Biochemist: The target is an Lrp/AsnC family transcriptional regulator from Kordiimonas, possibly just one domain of it.

Target sequence: MSSGDSIDNKILALLRENARMPLTEISKRINRSRTAVQARIHKLETTGVIKGYTILQTPYESDQITAIITVYLHERLSPEGVVDELKQLPEIRTCYQVSGDADLVIEIAQVAHDRIQEICKMLWDHENVRLTETVFIMNSLINN

Starting binder sequence: SSNYEYEILLDEDGIVTVRVTDPNGEVTEFLLVLREDLDNPAHREGRDEMWDAFVEGFFVAREILEQMRRERQ

Modelled complex:
């Protein structure tokens, strides 16, 4: 593996571990100057390899919930209508098309249960949706 | 709100089941999963009430898990 490829991957691994790691600490760990590290991070950001940063937080209000909705479709190979509607919703953290018996797995991040119900009602009204199974996250055991 | 009794059951894998006793003493057990079968017309009746029960069950279960965690310390 060339040192160039290896260095970007080492930077990414360190930032996954701690996105707030100081440039001086990254520089020490990969044995490069702070300027070189800064330039490489900037390039990773501008080229889209790093799409952004986020935080993990405890909800400010006790009624804010993360929900996971498993969706079964009538037309399994045609999820586009449902997915297009989900794209309009800012609360959708992730929507996966999955293997196995289910078709989609949706994560709705940290909103009041009434808003989750509104999203569910949209799904329930869609003609391609056959079945939904909704769970609420009680505890996050990894990546607290 | 009603004379229903709730018992939360937690297995070793962390799966939570709600045991609900209705006012007539009949017991139903189900996972804390809201399942909506949209080909079944019976699932259209009482959706708001079922949602409210699901939400209530969730908050009860979460409080019980927090209490169990505190007692282990």
């Amino acid at each position: 593996m060339s040192s160039g490829d290896s260095i970007d991957n080492k930077i990414l691994a360190l930032l996954r571990e701690n996105a707030r790691m100081p440039l001086t600490e990254i520089s020490k760990r990969i044995n490069r100057s702070r300027t070189a590290v800064q330039a490489r991070i900037h390039k990773l950001e501008t080229t889209g390899v790093i799409k952004g940063y986020t935080i993990l937080q405890t909800p400010y209000e006790s009624d804010q919930i993360t929900a996971i909705i498993t969706v079964y479709l009538h037309e399994r190979l045609s999820p586009e209508g449902v997915v297009d509607e989900l794209k309009q919703l800012p609360e959708i953290r992730t929507c996966y098309q999955v293997s196995g018996d289910a078709d989609l797995v949706i994560e709705i991040a940290q909103v009041a249960h009434d808003r989750i119900q509104e999203i569910c009602k949209m799904l329930w009204d869609h003609e391609n949706v056959r079945l939904t199974e909704t769970v609420f996250i009680m505890n996050s055991l990894i990546n607290n | 709100s009603s004379n229903y009794e709730y018992e939360i059951l937690l297995d070793e894998d962390g799966i939570v089941t709600v045991r609900v006793t209705d006012p007539n003493g009949e017991v139903t057990e189900f996972l804390l999963v809201l399942r909506e079968d949209l080909d079944n017309p019976a699932h259209r009746e009482g959706r708001d009430e079922m949602w409210d029960a699901f939400v209530e069950g969730f908050f009860v279960a979460r409080e019980i898990l927090e209490q169990m965690r505190r007692e282990r310390q």

Structural biologist: Every structure and binding effect here comes from computation, not measurement.

Biochemist: What does the binder mutation F58E do?

Structural biologist: It is predicted to be neutral, so the starting design remains the parent. From the binder's helix, F58 packs against target I65, F136, I137 and M138, whereas glutamate keeps only F136. Binder W51 and F59 also lose contacts. The structure doesn't explain why shedding so much hydrophobic packing is tolerated.

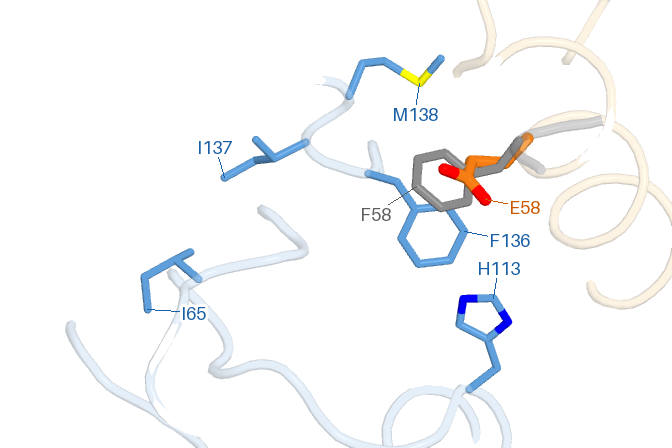
F58E beside target I65, F136, I137 and M138, with the old side chain gray, the new one orange and target residues blue. Throughout, dashed lines are the polar contacts of just the one model drawn; a bond that most other predictions lack is treated as absent in the text.

Biochemist: What about L34H+F54W?

Structural biologist: The modelled interaction gets weaker. On the binder's strand, H34 keeps leucine's backbone hydrogen bond to target T134 and adds contact with target W124. On the helix, W54 meets target T134, V135 and F136, just as phenylalanine does. The larger ring may fit less comfortably, but neither mutation can be singled out.

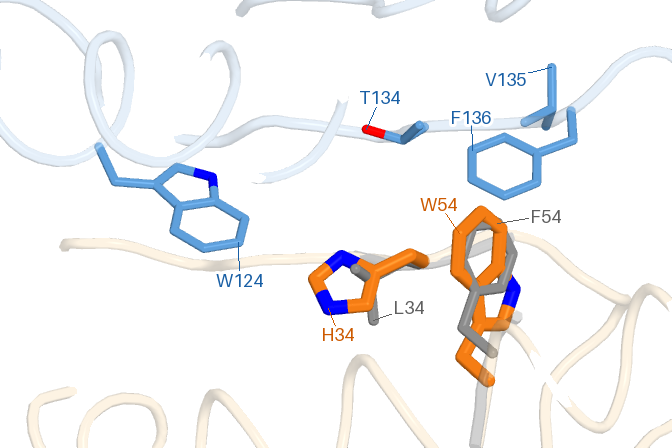
L34H+F54W with target W124, T134, V135 and F136.

Biochemist: How does S2G+A53V fare?

Structural biologist: It is predicted to boost binding, and this design becomes the parent. Neither position, one in the binder's N-terminal loop and one in its helix, touches the target steadily before or after. Any effect is presumably indirect, perhaps through the binder's own fold.

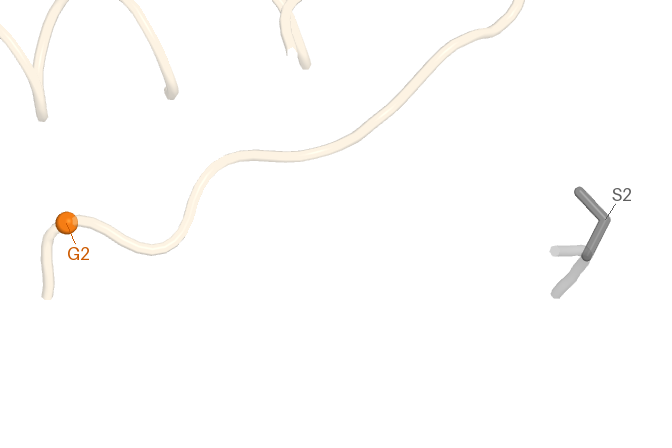
S2G with the old binder laid onto the new pose and no target residue close enough to draw.

Biochemist: And R47K+R62Y on that parent?

Structural biologist: The pair is predicted to be strongly deleterious. Both positions are helical. K47 lies against target W124 as arginine does. Y62 retains contact with target M138 but loses arginine's hydrogen bond to the backbone of target S62. That bond may matter, though lysine could also be a poorer partner for the tryptophan ring.

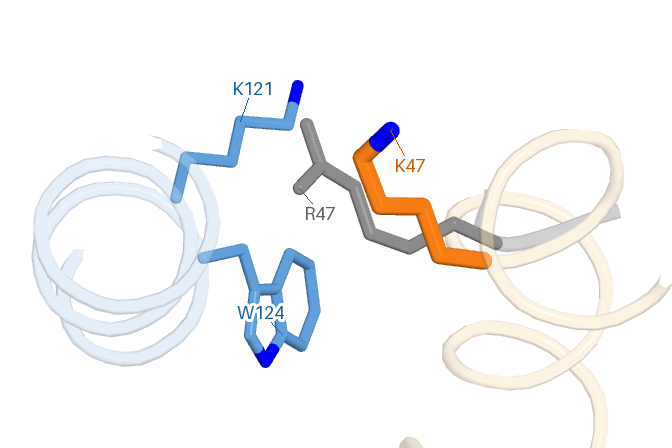
R47K with target K121 and W124.

Biochemist: What happens with F54L?

Structural biologist: The modelled interaction gets much weaker. Binder F54 spans T134, V135 and F136 on the target's strand, while leucine reaches only F136. Hydrophobicity alone seems insufficient, and a broad, flat ring probably covers this stretch better.

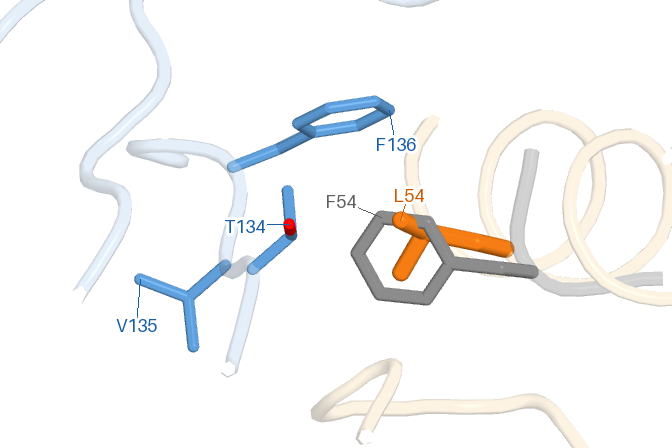
F54L with target T134, V135 and F136.

Biochemist: What comes of F59P+R62H?

Structural biologist: This is predicted to diminish binding. Binder F59 rests on target I65, but proline makes no lasting contact and may distort the helix. H62 lacks the hydrogen bond to the target's S62 backbone and only grazes target M138. Either loss could contribute.

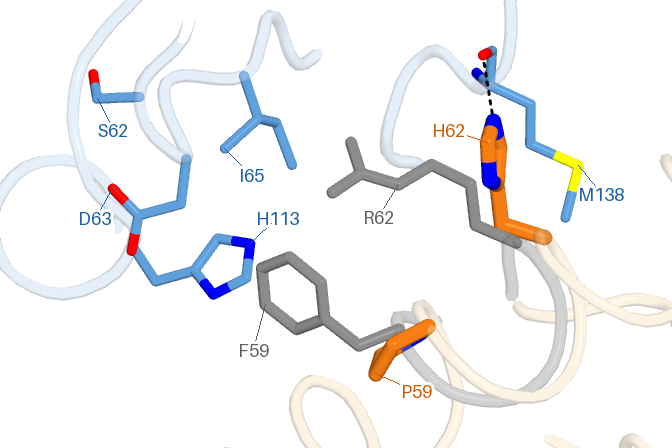
F59P+R62H with target S62, D63, I65, H113 and M138.

Biochemist: And V55Y?

Structural biologist: It is predicted to diminish binding sharply. From the binder's helix, V55 packs against target H113 and F136. Tyrosine keeps H113 but trades F136 for target I65, which suggests that it is too large for valine's niche.

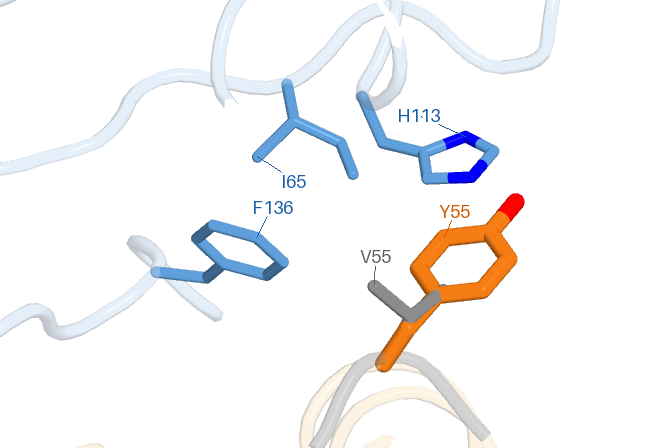
V55Y with target I65, H113 and F136.

Biochemist: How does D48P+L65Y come out?

Structural biologist: The modelled interaction becomes far weaker. Binder D48 hydrogen bonds to target Q117 and forms a salt bridge with target K121, whereas proline merely brushes Q117 and fits poorly in a helix. Binder Y65 keeps leucine's contact with target M138. Binder L34 and W51 gain interactions, but R47 leaves target W124, and F54 leaves target T134 and V135. Proline is the likelier cause, though it isn't tested alone.

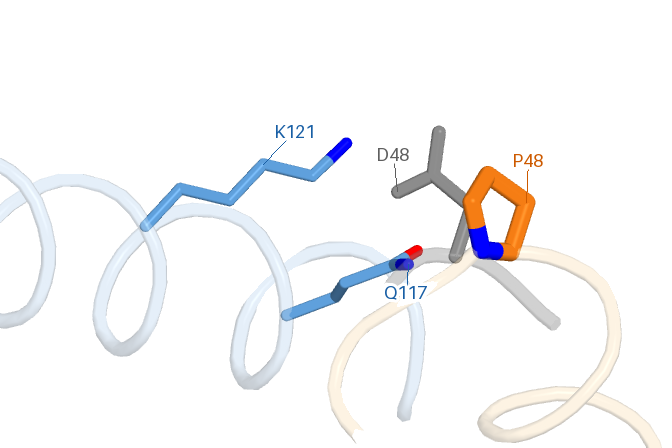
D48P with target Q117 and K121.

Biochemist: What is the effect of R35K+F58Y?

Structural biologist: It is predicted to be severely deleterious. In the parent, R35 on the binder's strand packs against target L131 and forms a salt bridge with target E133, while F58 covers the hydrophobic patch around target F136. The variant has no reliably predicted binding arrangement, so its contacts cannot explain why such conservative mutations cost so much.

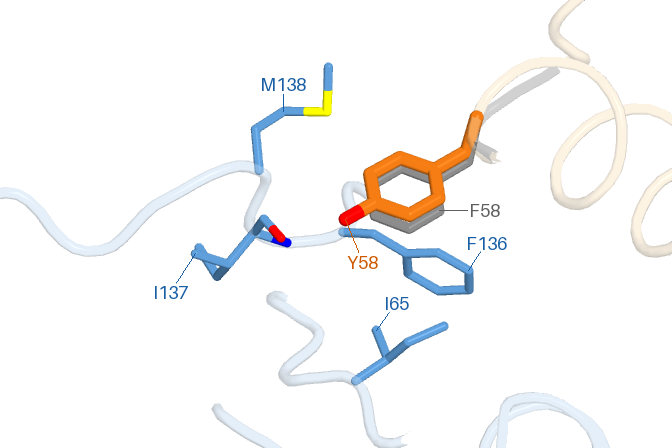
F58Y laid onto the parent's pose, with target I65, F136, I137 and M138.

Biochemist: What about V33F+R35D?

Structural biologist: The modelled interaction weakens greatly. In a binder loop, F33 keeps valine's contact with target V135. D35 replaces the salt bridge with a negative charge close to target E133. Repulsion is a plausible cause, although the bulkier F33 may contribute. Binder W51 gains a hydrogen bond to target H113, apparently without compensating.

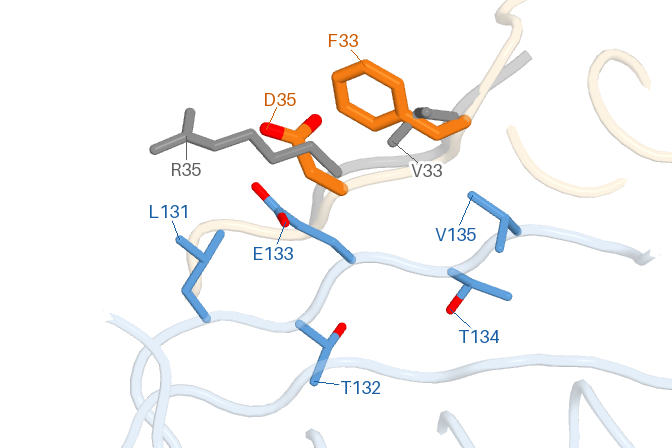
V33F+R35D with target L131, E133 and V135.

Biochemist: And R35N by itself?

Structural biologist: It is predicted to be neutral, and the parent stays. Asparagine still touches target E133 but gives up the salt bridge and the packing on target L131. The bridge therefore looks dispensable, so its loss alone probably doesn't explain the other designs mutated here.

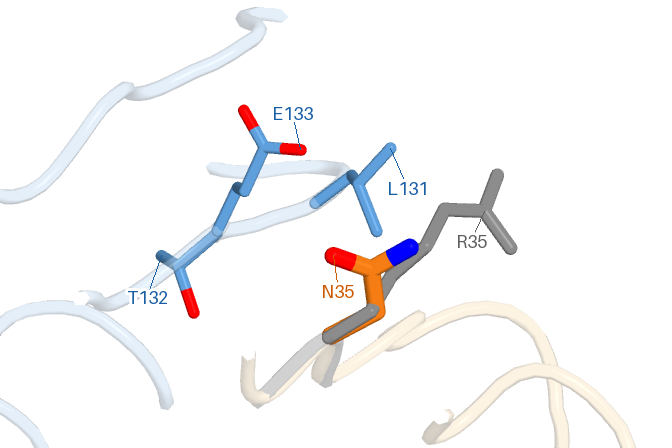
R35N with target L131, T132 and E133.

Biochemist: What does E36Q do?

Structural biologist: It is predicted to be beneficial, and it joins S2G+A53V in the new parent. Like glutamate, glutamine on the binder's strand packs against target W124 and makes a backbone hydrogen bond with target T132. Binder L38 also gains contact with target L131. An uncharged side chain of the same length may settle more easily beside the tryptophan.

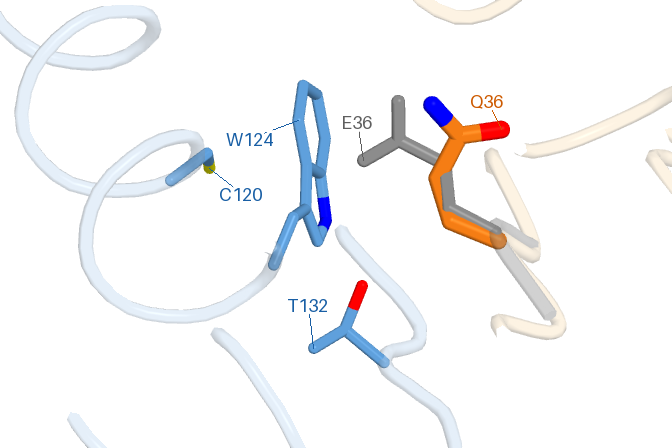
E36Q with target C120, W124 and T132.

Biochemist: How does V55N+F58L compare with that?

Structural biologist: It is predicted to diminish binding greatly. Binder N55 hydrogen bonds to target H113 but leaves target F136, while L58 keeps only F136 from phenylalanine's patch. Binder Q36 and W51 gain hydrogen bonds, but W51 and F54 lose packing, and L38 shifts from target L131 to V129. Since F58E is tolerated in the starting design, and V55Y also loses F136, position 55 is the stronger suspect.

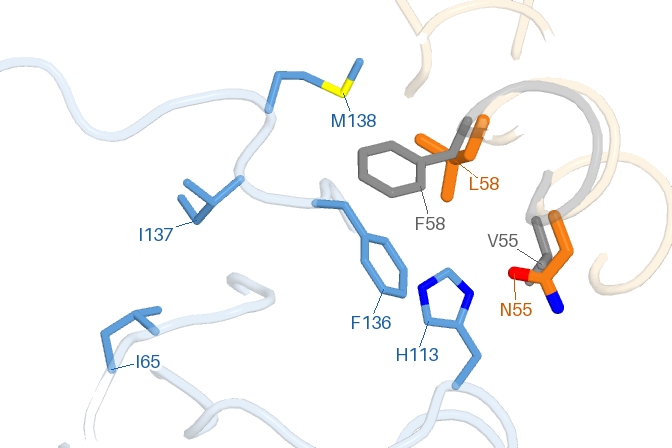
V55N+F58L with target I65, H113, F136, I137 and M138.

Biochemist: And Q36N+A61Y?

Structural biologist: The modelled interaction gets weaker. Binder N36 preserves the contacts with target W124 and T132. On the helix, Y61 packs against target M138, which alanine hardly reaches, but binder F58 loses target I137 and binder F59 loses target H113. Tyrosine may nudge the helix aside, though the shorter N36 could also matter.

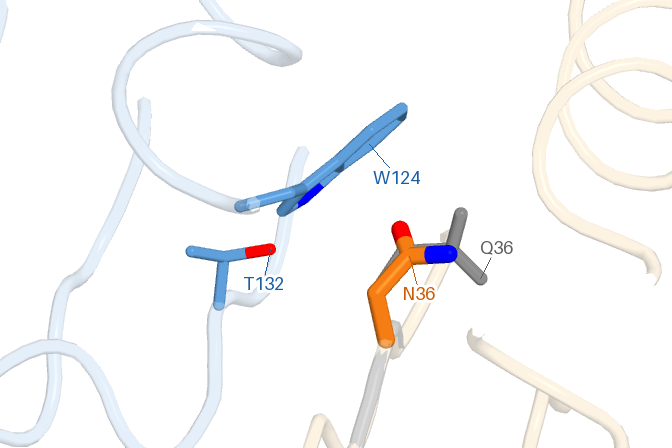
Q36N with target W124 and T132.

Biochemist: What happens with L38E+A61W?

Structural biologist: The pair is predicted to be deleterious. In the loop after the binder's strand, L38 packs against target W124, R130 and L131. Glutamate keeps the packing and backbone hydrogen bond with R130 but loses both hydrophobic partners. Binder W61 gains packing on target M138, so again a large ring there comes with no net predicted benefit.

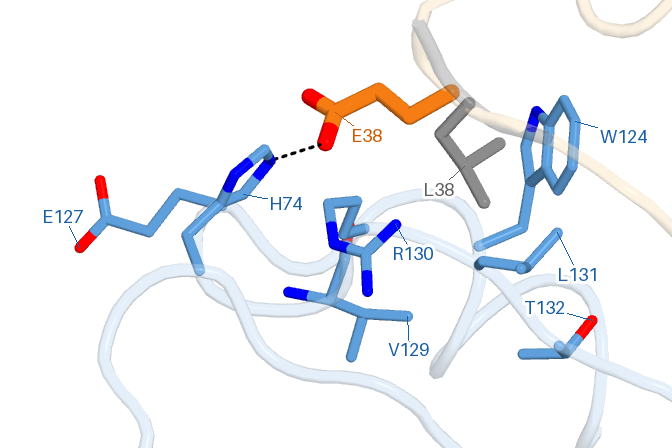
L38E with target W124, V129, R130 and L131.

Biochemist: What about L38A+F59E?

Structural biologist: It is predicted to diminish binding. Binder A38 likewise holds only target R130. E59 loses phenylalanine's contacts with target D63, I65 and H113, and D63 might repel it. Binder W51 gains target H113 but loses W124, and binder R62 loses its hydrogen bond. Both mutations remove hydrophobic surface, so both may contribute.

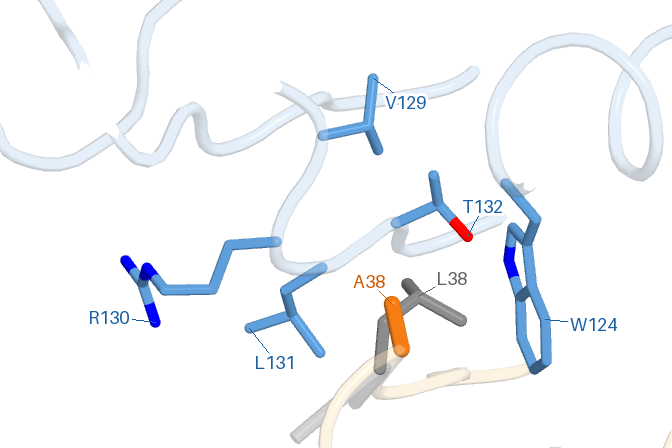
L38A with target W124, V129, R130 and L131.

Biochemist: And L38F?

Structural biologist: The modelled interaction gets weaker. Binder F38 keeps target W124 and the backbone hydrogen bond to target R130, but no longer packs against R130 or L131. Binder W51 also loses W124. Leucine's branched shape seems to fit here better than a ring, a small side chain or an acid.

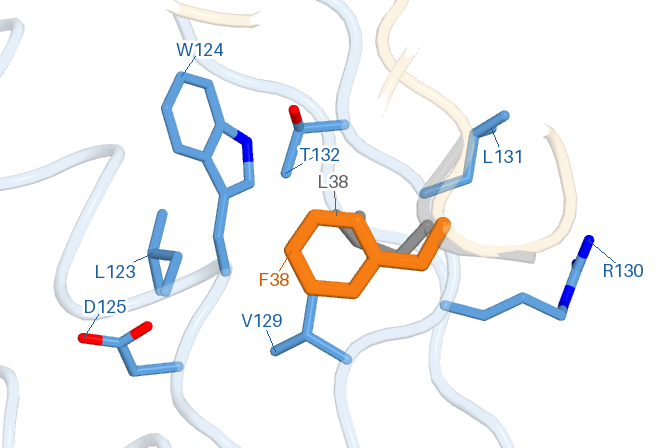
L38F with target W124, V129, R130 and L131.

Biochemist: Which design is best overall?

Structural biologist: The one carrying S2G+E36Q+A53V. It is predicted to bind far better than the starting design, and its interface is modelled with confidence.

Final binder sequence: SGNYEYEILLDEDGIVTVRVTDPNGEVTEFLLVLRQDLDNPAHREGRDEMWDVFVEGFFVAREILEQMRRERQ

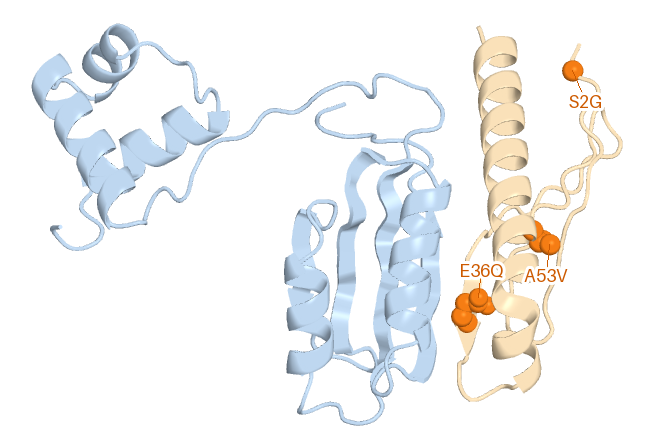
The final complex, with the target pale blue, the binder pale orange and side chains that differ from the start as orange spheres.

Biochemist: So what does this target want from a binder?

Structural biologist: The predictions favor a strand and loop whose backbone, at binder positions 34, 36 and 38, hydrogen bonds to target T134, T132 and R130. Beside target W124, they prefer glutamine to glutamate at binder position 36, and leucine at 38. Position 35 accepts arginine or asparagine, but an acid facing target E133 looks risky.

On the binder's helix, the clearest preferences are for phenylalanine at 54, across the target's strand, and compact, hydrophobic valine at 55, against target H113 and F136. Binder W51 lies against target I116, Q117, C120, W124 and F136, but is never mutated. F58 packs broadly yet tolerates glutamate. Binder R47, D48, F59 and R62 seem worth keeping for their packing and polar bonds, and G2 and V53 for their indirect effect, although all are tested only in pairs.

The predictions argue against leucine at binder position 54 and aromatic bulk at 38 or 55, and less directly against helix prolines and large rings at 61. A new contact or hydrogen bond seems to offer little when it displaces the packing around target W124 and F136.